Target, a hemerythrin domain-containing protein from Streptomycetaceae: MATNAKNAQNAQNAKTSKSYVDLTIMLVSHDAFRRDIRRLEKAAAGRAQSGPLDRGRVETGWEIFKTQLHIHHEGEDRDLWPRMAKGLAHRPDTLATLAELEAEHQRIDPLIARVDAAFADPGADSATLEQAVGEFGDCLVSHLEHEEQEGLPYVQEALSEKEWKAFTADQRESLGLTGAAEFFPWLLDEATPGNVRRINSFMPMPMRMALKTLWLPAYQARDSWTG

Starting nanobody, numbered sequentially rather than by an antibody scheme: EVQLLESGGGEVQPGGSLRLSCAASGFTFSNSSGSWYRQAPGKQREWVSHIFISGSTYYAESVKGRFTISRDNAKNTLYLQMSSLRAEDTAVYYCARGYIEDYEVYEVWGQGTLVTVKP

Modelled complex:
Amino acid sequence: MATNAKNAQNAQNAKTSKSYVDLTIMLVSHDAFRRDIRRLEKAAAGRAQSGPLDRGRVETGWEIFKTQLHIHHEGEDRDLWPRMAKGLAHRPDTLATLAELEAEHQRIDPLIARVDAAFADPGADSATLEQAVGEFGDCLVSHLEHEEQEGLPYVQEALSEKEWKAFTADQRESLGLTGAAEFFPWLLDEATPGNVRRINSFMPMPMRMALKTLWLPAYQARDSWTG
Amino acid sequence: EVQLLESGGGEVQPGGSLRLSCAASGFTFSNSSGSWYRQAPGKQREWVSHIFISGSTYYAESVKGRFTISRDNAKNTLYLQMSSLRAEDTAVYYCARGYIEDYEVYEVWGQGTLVTVKP
């Protein structure tokens, strides 16, 4: 009676629960990378018709993108993946995934170098630039999907709430005020009103005021991509 | 809403076989990974097996070679084929999945199905 009744009742009580892991910053960053990949692809396609002002805007946007991508991958490789690997050392599936994700970061660097070389070569035709940008974009988008589907859902199993908070505190400390001034305007560029509200909710009021009155105007004055 | 329902548990003799099922709703196993866990009385829950979206499979050392994870896309069901069962395999078996929705991590667990391997 107890075993059969428990099984029947257990079948009715299956559970879904939200964890303490909030990936808003991580995933809005992934959205911003996808946004800038699209901008880069558009710039490559229109390169032959572009003038010096437009090329300068693209160069500024590309430099900002590369800086933010580098910081993002470093935070994962230095701080997130090692914590996850430690917490799940006896799970070969998660260890294999983390090794693959780190290796994918390494494959992105030479693709960035090819895009740089194509932008720098006055003799490069538009097909060469479009191919370099396309290969980089496909690789990065594929990598982001891999993280989202097979890595990030398992953060809560790998890290306790205390360890998750320690990781996020380390990221805030590493970013600093100067880093925040560069990161948040880039993150929020063309962001939906919902994502703007989400991101602002993570900031204390003094930072929100600095973002609105100083950081966003300074970012806009840099005149990246389309001005 | 995402739900998981295990079935197929029961009593078996040592050396016997069982196949556990985990029926899913609210997502498809063809586009998702899934795991089996187990918990023996008085012990911590332990991971048993995992299948990735790619179809790659992994197993805990204690069950490798005896258990096989698979999925059936037509029935949206995850399976655990257990063979060469031993007394130490007695546990409540759970299927589970972590996923991301609206920038937050969720986990879903079934309610479990009891496997008893008789002495």
């Amino acid at each position: 009676m107890a075993t059969n009744a428990k099984n029947a009742q257990n079948a009715q009580n299956a559970k879904t629960s939200k964890s303490y892991v909030d990936l808003t910053i991580m995933l809005v960053s992934h959205d911003a990378f996808r946004r800038d990949i699209r901008r880069l692809e558009k710039a490559a396609a229109g390169r032959a018709q572009s003038g010096p002002l437009d090329r300068g805007r693209v160069e500024t946007g590309w430099e900002i993108f590369k800086t933010q991508l580098h910081i993002h991958h470093e935070g994962e490789d230095r701080d997130l993946w090692p914590r996850m690997a430690k917490g799940l050392a006896h799970r070969p599936d998660t260890l294999a995934t983390l090794a693959e994700l780190e290796a994918e970061h390494q494959r992105i660097d030479p693709l960035i170098a090819r895009v740089d070389a194509a932008f720098a070569d006055p003799g490069a035709d538009s097909a060469t630039l479009e191919q370099a940008v396309g290969e980089f974009g496909d690789c990065l988008v594929s990598h982001l999907e891999h993280e989202e589907q097979e890595g990030l859902p398992y953060v809560q199993e790998a890290l306790s709430e205390k360890e998750w908070k320690a990781f996020t505190a380390d990221q805030r400390e590493s970013l600093g005020l100067t880093g925040a001034a560069e990161f948040f305007p880039w993150l929020l560029d063309e962001a939906t009103p919902g994502n703007v509200r989400r991101i602002n909710s993570f900031m204390p009021m003094p930072m929100r005021m600095a973002l609105k009155t100083l950081w966003l105007p300074a970012y806009q004055a840099r005149d990246s991509w389309t001005g | 809403e995402v739900q998981l329902l295990e079935s197929g548990g029961g009593e078996v003799q040592p050396g016997g076989s069982l196949r556990l099922s985990c029926a899913a709703s609210g997502f498809t196993f063809s586009n998702s990974s899934g795991s089996w866990y187990r918990q023996a009385p008085g012990k911590q829950r332990e991971w048993v097996s995992h299948i990735f979206i790619s179809g790659s499979t992994y197993y805990a050392e204690s069950v490798k070679g005896r258990f096989t994870i698979s999925r059936d896309n037509a029935k949206n069901t995850l399976y655990l084929q257990m063979s060469s069962l031993r007394a130490e395999d007695t546990a409540v078996y759970y299927c589970a999945r972590g996923y991301i929705e609206d920038y937050e991590v969720y986990e879903v667990w079934g309610q479990g199905t009891l496997v008893t391997v008789k002495p």

All structures here, and all gains, losses and ties in binding, are computed rather than measured.

## Mutant 1: E107D

Q: In the binder's CDR3 loop, E107 pairs its backbone with target S17 and lies against Q156, to which it hydrogen-bonds. How would E107D change the interaction?

A: It is predicted to weaken it greatly, so the start remains the running best. No reliable bound pose emerges. Aspartate keeps the charge but is one carbon shorter, so reach may matter in this setting.

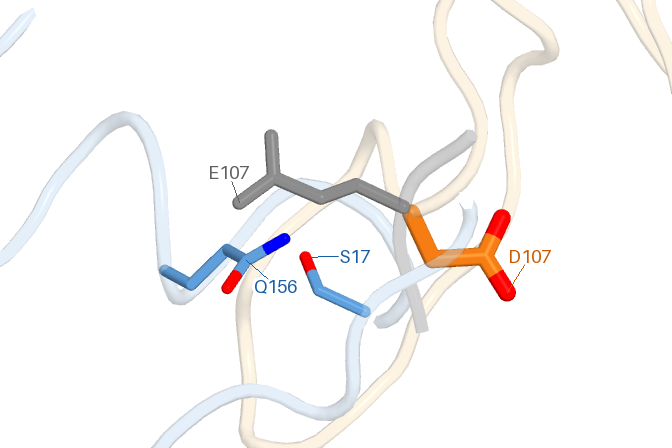
E107D overlaid on the earlier pose, with the old side chain gray, the new one orange, and target S17 and Q156 blue. Only one of the repeated predictions is pictured each time, with dashes for its possible hydrogen bonds; the discussion ignores those that don't recur across predictions.

## Mutant 2: F52G

Q: Suppose F52G were introduced in CDR2, where the ring rests on target D93 and E150. What would happen to binding?

A: It is predicted to weaken, and F52 stays. Glycine only grazes E150, while binder D102 loses its salt bridge to target R198 and binder E107 lets go of target Q156. Removing the side chain probably leaves a gap that loosens the wider fit.

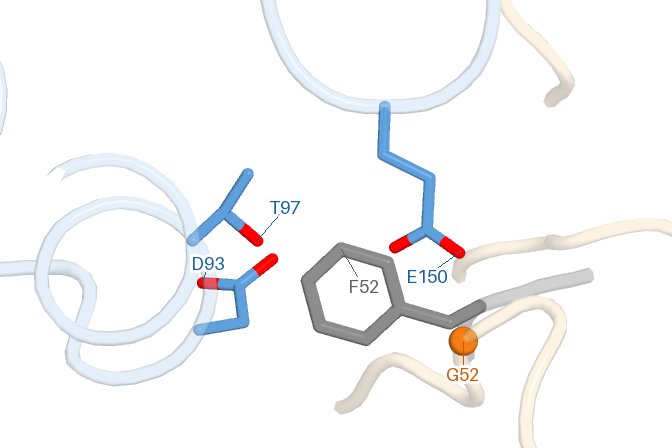
F52G beside target D93, T97 and E150.

## Mutant 3: Y106D

Q: Y106 in CDR3 lies against target T16 and K18. Does Y106D leave binding better or worse than in the running best?

A: Far worse, by prediction, and the change is dropped. The binder cannot be placed with confidence. Although aspartate might attract the lysine, it probably cannot replace the broad surface that tyrosine offers this target loop.

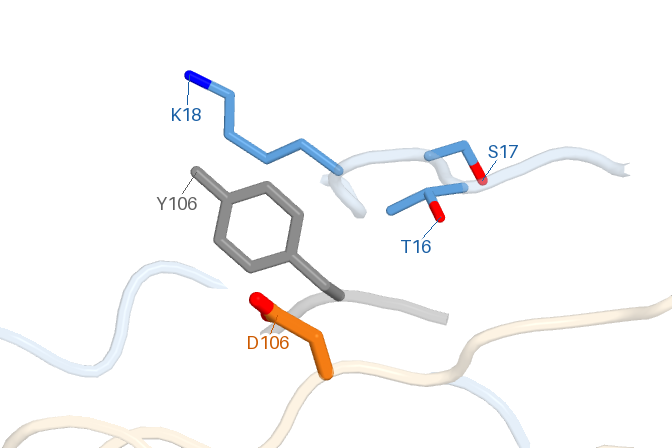
Y106D overlaid on the earlier pose, near target T16, S17 and K18.

## Mutant 4: Y103G

Q: Y103 in CDR3 nestles against target T24, L27, V28, N195 and R198, hydrogen-bonds to D31 and N195, and pairs backbones with L23. Would the binder bind better or worse after Y103G?

A: Much worse, the prediction says, so Y103 is retained. No dependable pose is found. Glycine removes both the ring that covers nonpolar helix surface and the hydroxyl, likely costing an anchor while making the loop floppier.

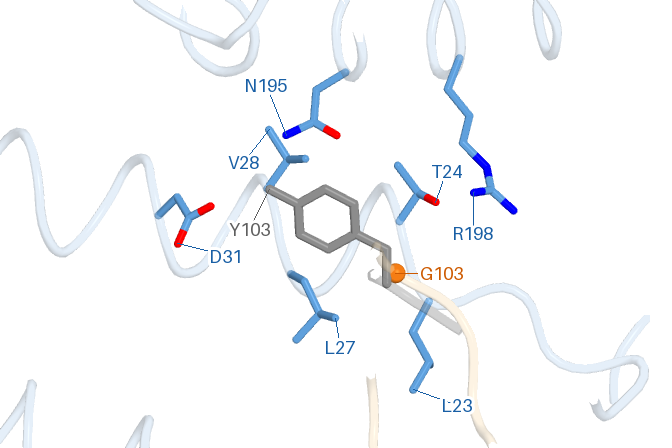
Y103G among target L23, T24, L27, V28, D31, N195 and R198.

## Mutant 5: G98P

Q: G98 in CDR3 only brushes target P153 and Y154. After G98P, does the binder attach better than before?

A: Yes, it is predicted to attach better, and this becomes the running best. Proline sits against both residues, probably filling spare space while stiffening the loop's base. Binder S35 gains a hydrogen bond to target R91, binder I100 reaches target L27, and the salt bridge with target R198 passes from binder D102 to E104.

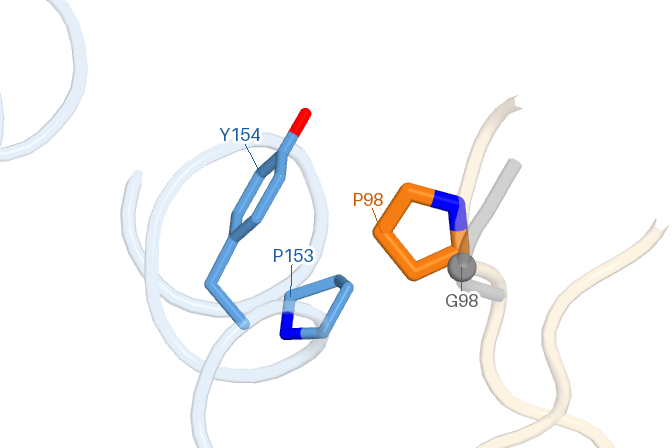
G98P next to target P153 and Y154.

## Mutant 6: E107D with P98

Q: Binder E107 now only skims target K15, T16 and Q156. How does E107D affect the thermodynamic favorability of binding?

A: Its computed favorability goes down, and E107 stays. Aspartate makes a backbone pairing with target S17 and a hydrogen bond to Q156, so the contacts do not explain the decline.

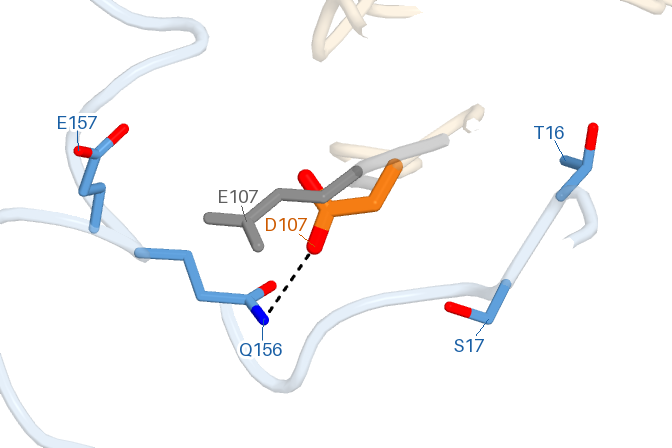
E107D with target T16, S17, Q156 and E157.

## Mutant 7: I100L

Q: I100 in CDR3 presses on target L23, L27 and P153. How would I100L change the interaction?

A: Little change is predicted, and I100 remains. Leucine keeps L27 and P153 and trades L23 for target E148 and L152. Binder I53 stops packing against target E150, and binder E104 loses its bridge to target R198. This largely nonpolar patch seems to accept either isomer.

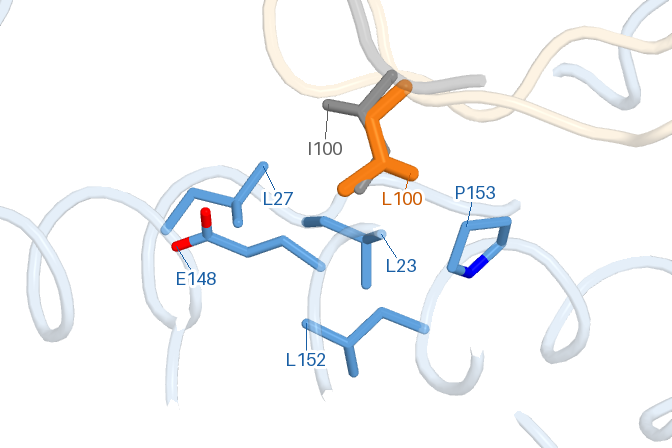
I100L amid target L23, L27, E148, L152 and P153.

## Mutant 8: V105L

Q: Suppose V105L were made in CDR3, where valine contacts target V21, L23 and P153. What would happen to binding?

A: Hardly anything, by prediction, so the change is not adopted. Leucine keeps V21 and P153, leaves L23, and adds packing and a backbone pairing with target S19. Binder H50 and V108 gain contacts while I100 and Y103 lose some, so the effects may cancel.

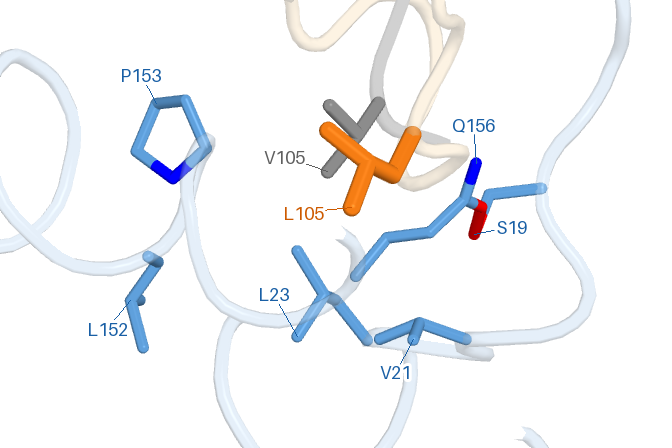
V105L with target S19, V21, L23, L152, P153 and Q156.

## Mutant 9: Y99S

Q: Y99 in CDR3 makes only glancing contact with target P153. Does Y99S leave binding better or worse than in the running best?

A: Far worse, as modelled, and Y99 is kept. No convincing complex forms. So faint a contact cannot explain this; the ring may instead support the shape of CDR3.

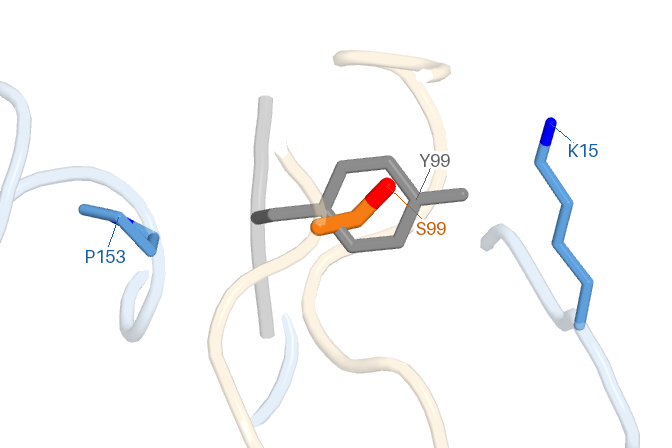
Y99S overlaid on the earlier pose, near target K15 and P153.

## Mutant 10: F52K

Q: Binder F52 still rests on target D93 and E150. Would binding be better or worse after F52K?

A: Better, according to the prediction, and K52 joins the running best. Lysine lies along D93, hydrogen-bonds to its backbone and to target T97, and forms a salt bridge with target E100. Binder H50 gains a hydrogen bond to target R91, while binder W47 leaves D93. A long, positive side chain probably suits this acidic surface better than a ring or a gap.

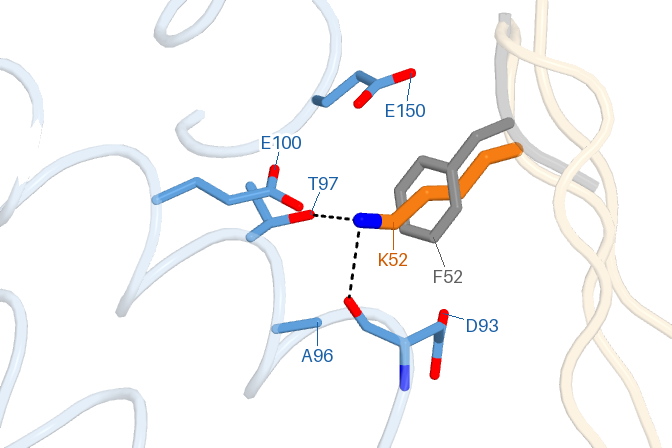
F52K facing target D93, A96, T97, E100 and E150.

## Mutant 11: E107D with P98 and K52

Q: Binder E107 now sits near the like charge of target E157. After E107D, does the binder attach better?

A: No, it is expected to attach about as before, and E107 stays. Aspartate pairs backbones with target T16 and hydrogen-bonds to Q156. Binder Y99 and Y106 gain contacts with target K15 and S17, respectively, but binder K52 loses hold of target D93. The cost of this shortening appears to depend on the surrounding design.

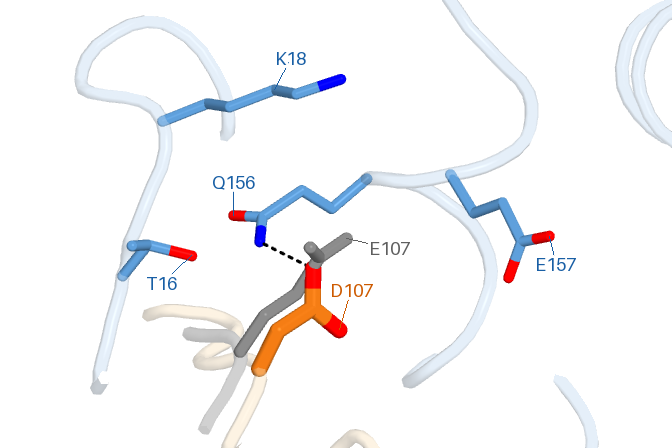
E107D near target T16, K18, Q156 and E157.

## Mutant 12: G34I+I53R+V105I

Q: G34 in CDR1 has no lasting target contact. I53 in CDR2 lies against target Q149 and E150, with a backbone hydrogen bond to the latter. Binder V105 contacts target V21, L23 and Q156, pairing backbones with V21. How does G34I+I53R+V105I affect the favorability of binding?

A: It goes up in the prediction, and all three changes enter the running best. R53 keeps its hold on E150 and forms salt bridges with target E145 and E150. I105 covers V21, L23 and P153, while I34 still has no steady partner. The pose shifts, costing binder Y37, H50 and K52 some contacts. Charge pairing plausibly helps, but no change can be credited alone.

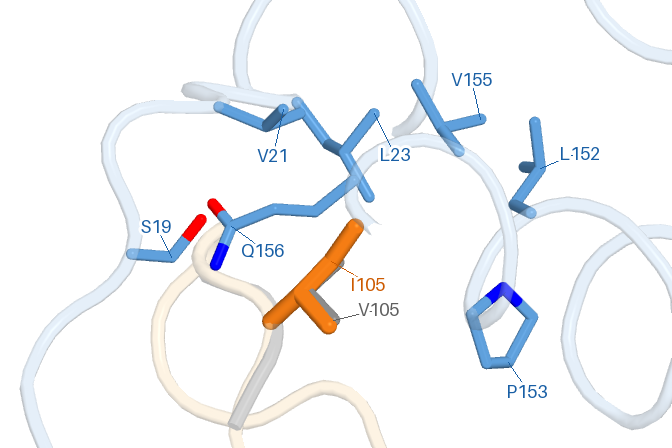
V105I among target S19, V21, L23, L152, P153, V155 and Q156.

## Mutant 13: K52W+Y58K+Y99V

Q: Binder K52 bonds with target D93, T97 and E100; Y58 in CDR2 covers target P92, D93 and A96; and binder Y99 grazes target K15 and P153. How would K52W+Y58K+Y99V change the interaction?

A: It is predicted to weaken it sharply, and none is kept. W52 merely rests on D93, K58 holds only P92, and V99 skims P153. Despite new hydrogen bonds elsewhere, binder S35 and W47 release target R91, and W47 also leaves P92. Lost charge pairing and lost tyrosine packing may both contribute.

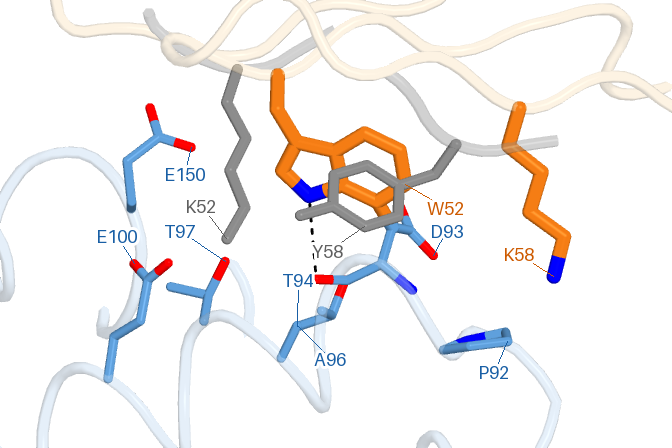
K52W+Y58K beside target P92, D93, A96, T97 and E100.

## Mutant 14: Y99A+I100T+D102L

Q: In CDR3, Y99 brushes target K15 and P153, I100 sits on target L23, L152 and P153, and D102 scarcely reaches target R198. Suppose Y99A+I100T+D102L were introduced. What would happen to binding?

A: It is expected to weaken greatly, so the running best stands. A99 grazes P153, T100 only skims L23 and P153, and L102 has no stable contact. Smaller side chains at 99 and 100 may undermine loop shape and hydrophobic packing, though the three effects cannot be separated.

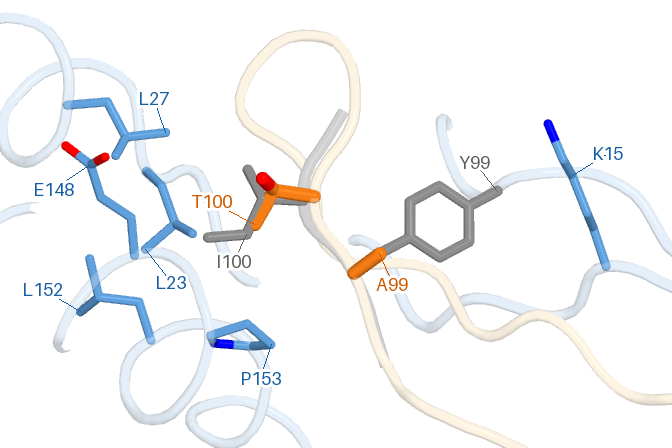
Y99A+I100T with target K15, L23, L27, E148, L152 and P153.

## Mutant 15: Y58R

Q: Binder Y58 lies across target P92, D93 and A96. Does Y58R leave binding better or worse than in the running best?

A: Worse, by prediction, and Y58 remains. Arginine touches only D93, without a salt bridge. Binder W47 gains contact with D93 and binder K52 bridges to target E150, but these apparently do not make up for a ring covering proline and alanine.

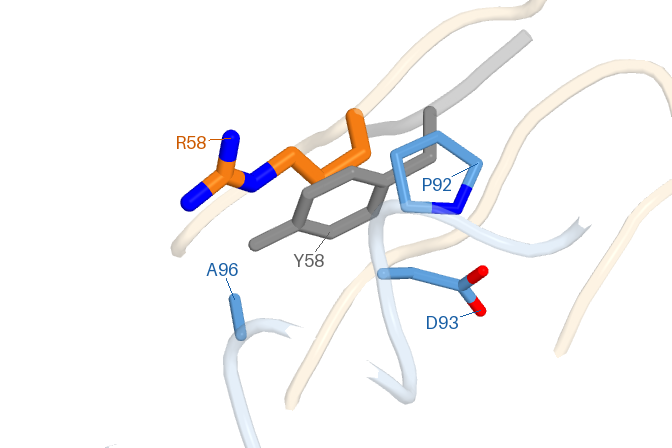
Y58R next to target P92, D93 and A96.

## Mutant 16: E101Q

Q: E101 in CDR3 forms a salt bridge with target K15. Would the binder bind better or worse after E101Q?

A: Neither; predicted binding is similar, and E101 stays. Neutral glutamine hardly meets K15, while binder Y103 gains packing against target N195. The bridge may be worth little, as is common for charge pairs exposed to water.

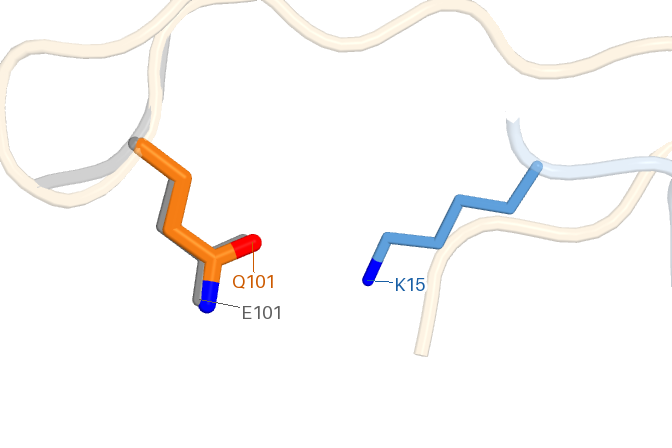
E101Q beside target K15.

## What the target wants

The best design overall carries G34I+F52K+I53R+G98P+V105I and is predicted to bind far better than the start, with a confidently modelled interface.

Its sequence: EVQLLESGGGEVQPGGSLRLSCAASGFTFSNSSISWYRQAPGKQREWVSHIKRSGSTYYAESVKGRFTISRDNAKNTLYLQMSSLRAEDTAVYYCARPYIEDYEIYEVWGQGTLVTVKP

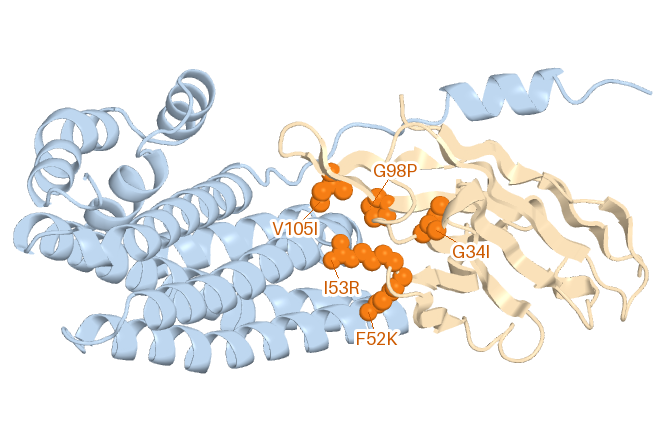
The final complex, with the target pale blue, the binder pale orange and side chains that differ from the start as orange spheres.

In the binder's CDR3, the predictions favor close nonpolar packing: proline at 98 against target P153 and Y154, branched hydrophobic residues at 100 and 105 around target L23 and P153, and tyrosine at 103 against target L27 and V28. They also favor keeping the binder's tyrosines at 106 and 99, although the latter hardly meets the target.

In CDR2, they favor positive charge where it can pair with acids: lysine at 52 for target E100 and, with less direct support, arginine at 53 for target E145 and E150. Binder position 58 does better with tyrosine over target P92 and A96 than with a positive charge.

The predictions argue against stripping the side chain from binder position 52 or replacing the CDR3 tyrosines with small residues. Shortening binder E107 is neutral at best, whereas the charge on binder E101 appears dispensable.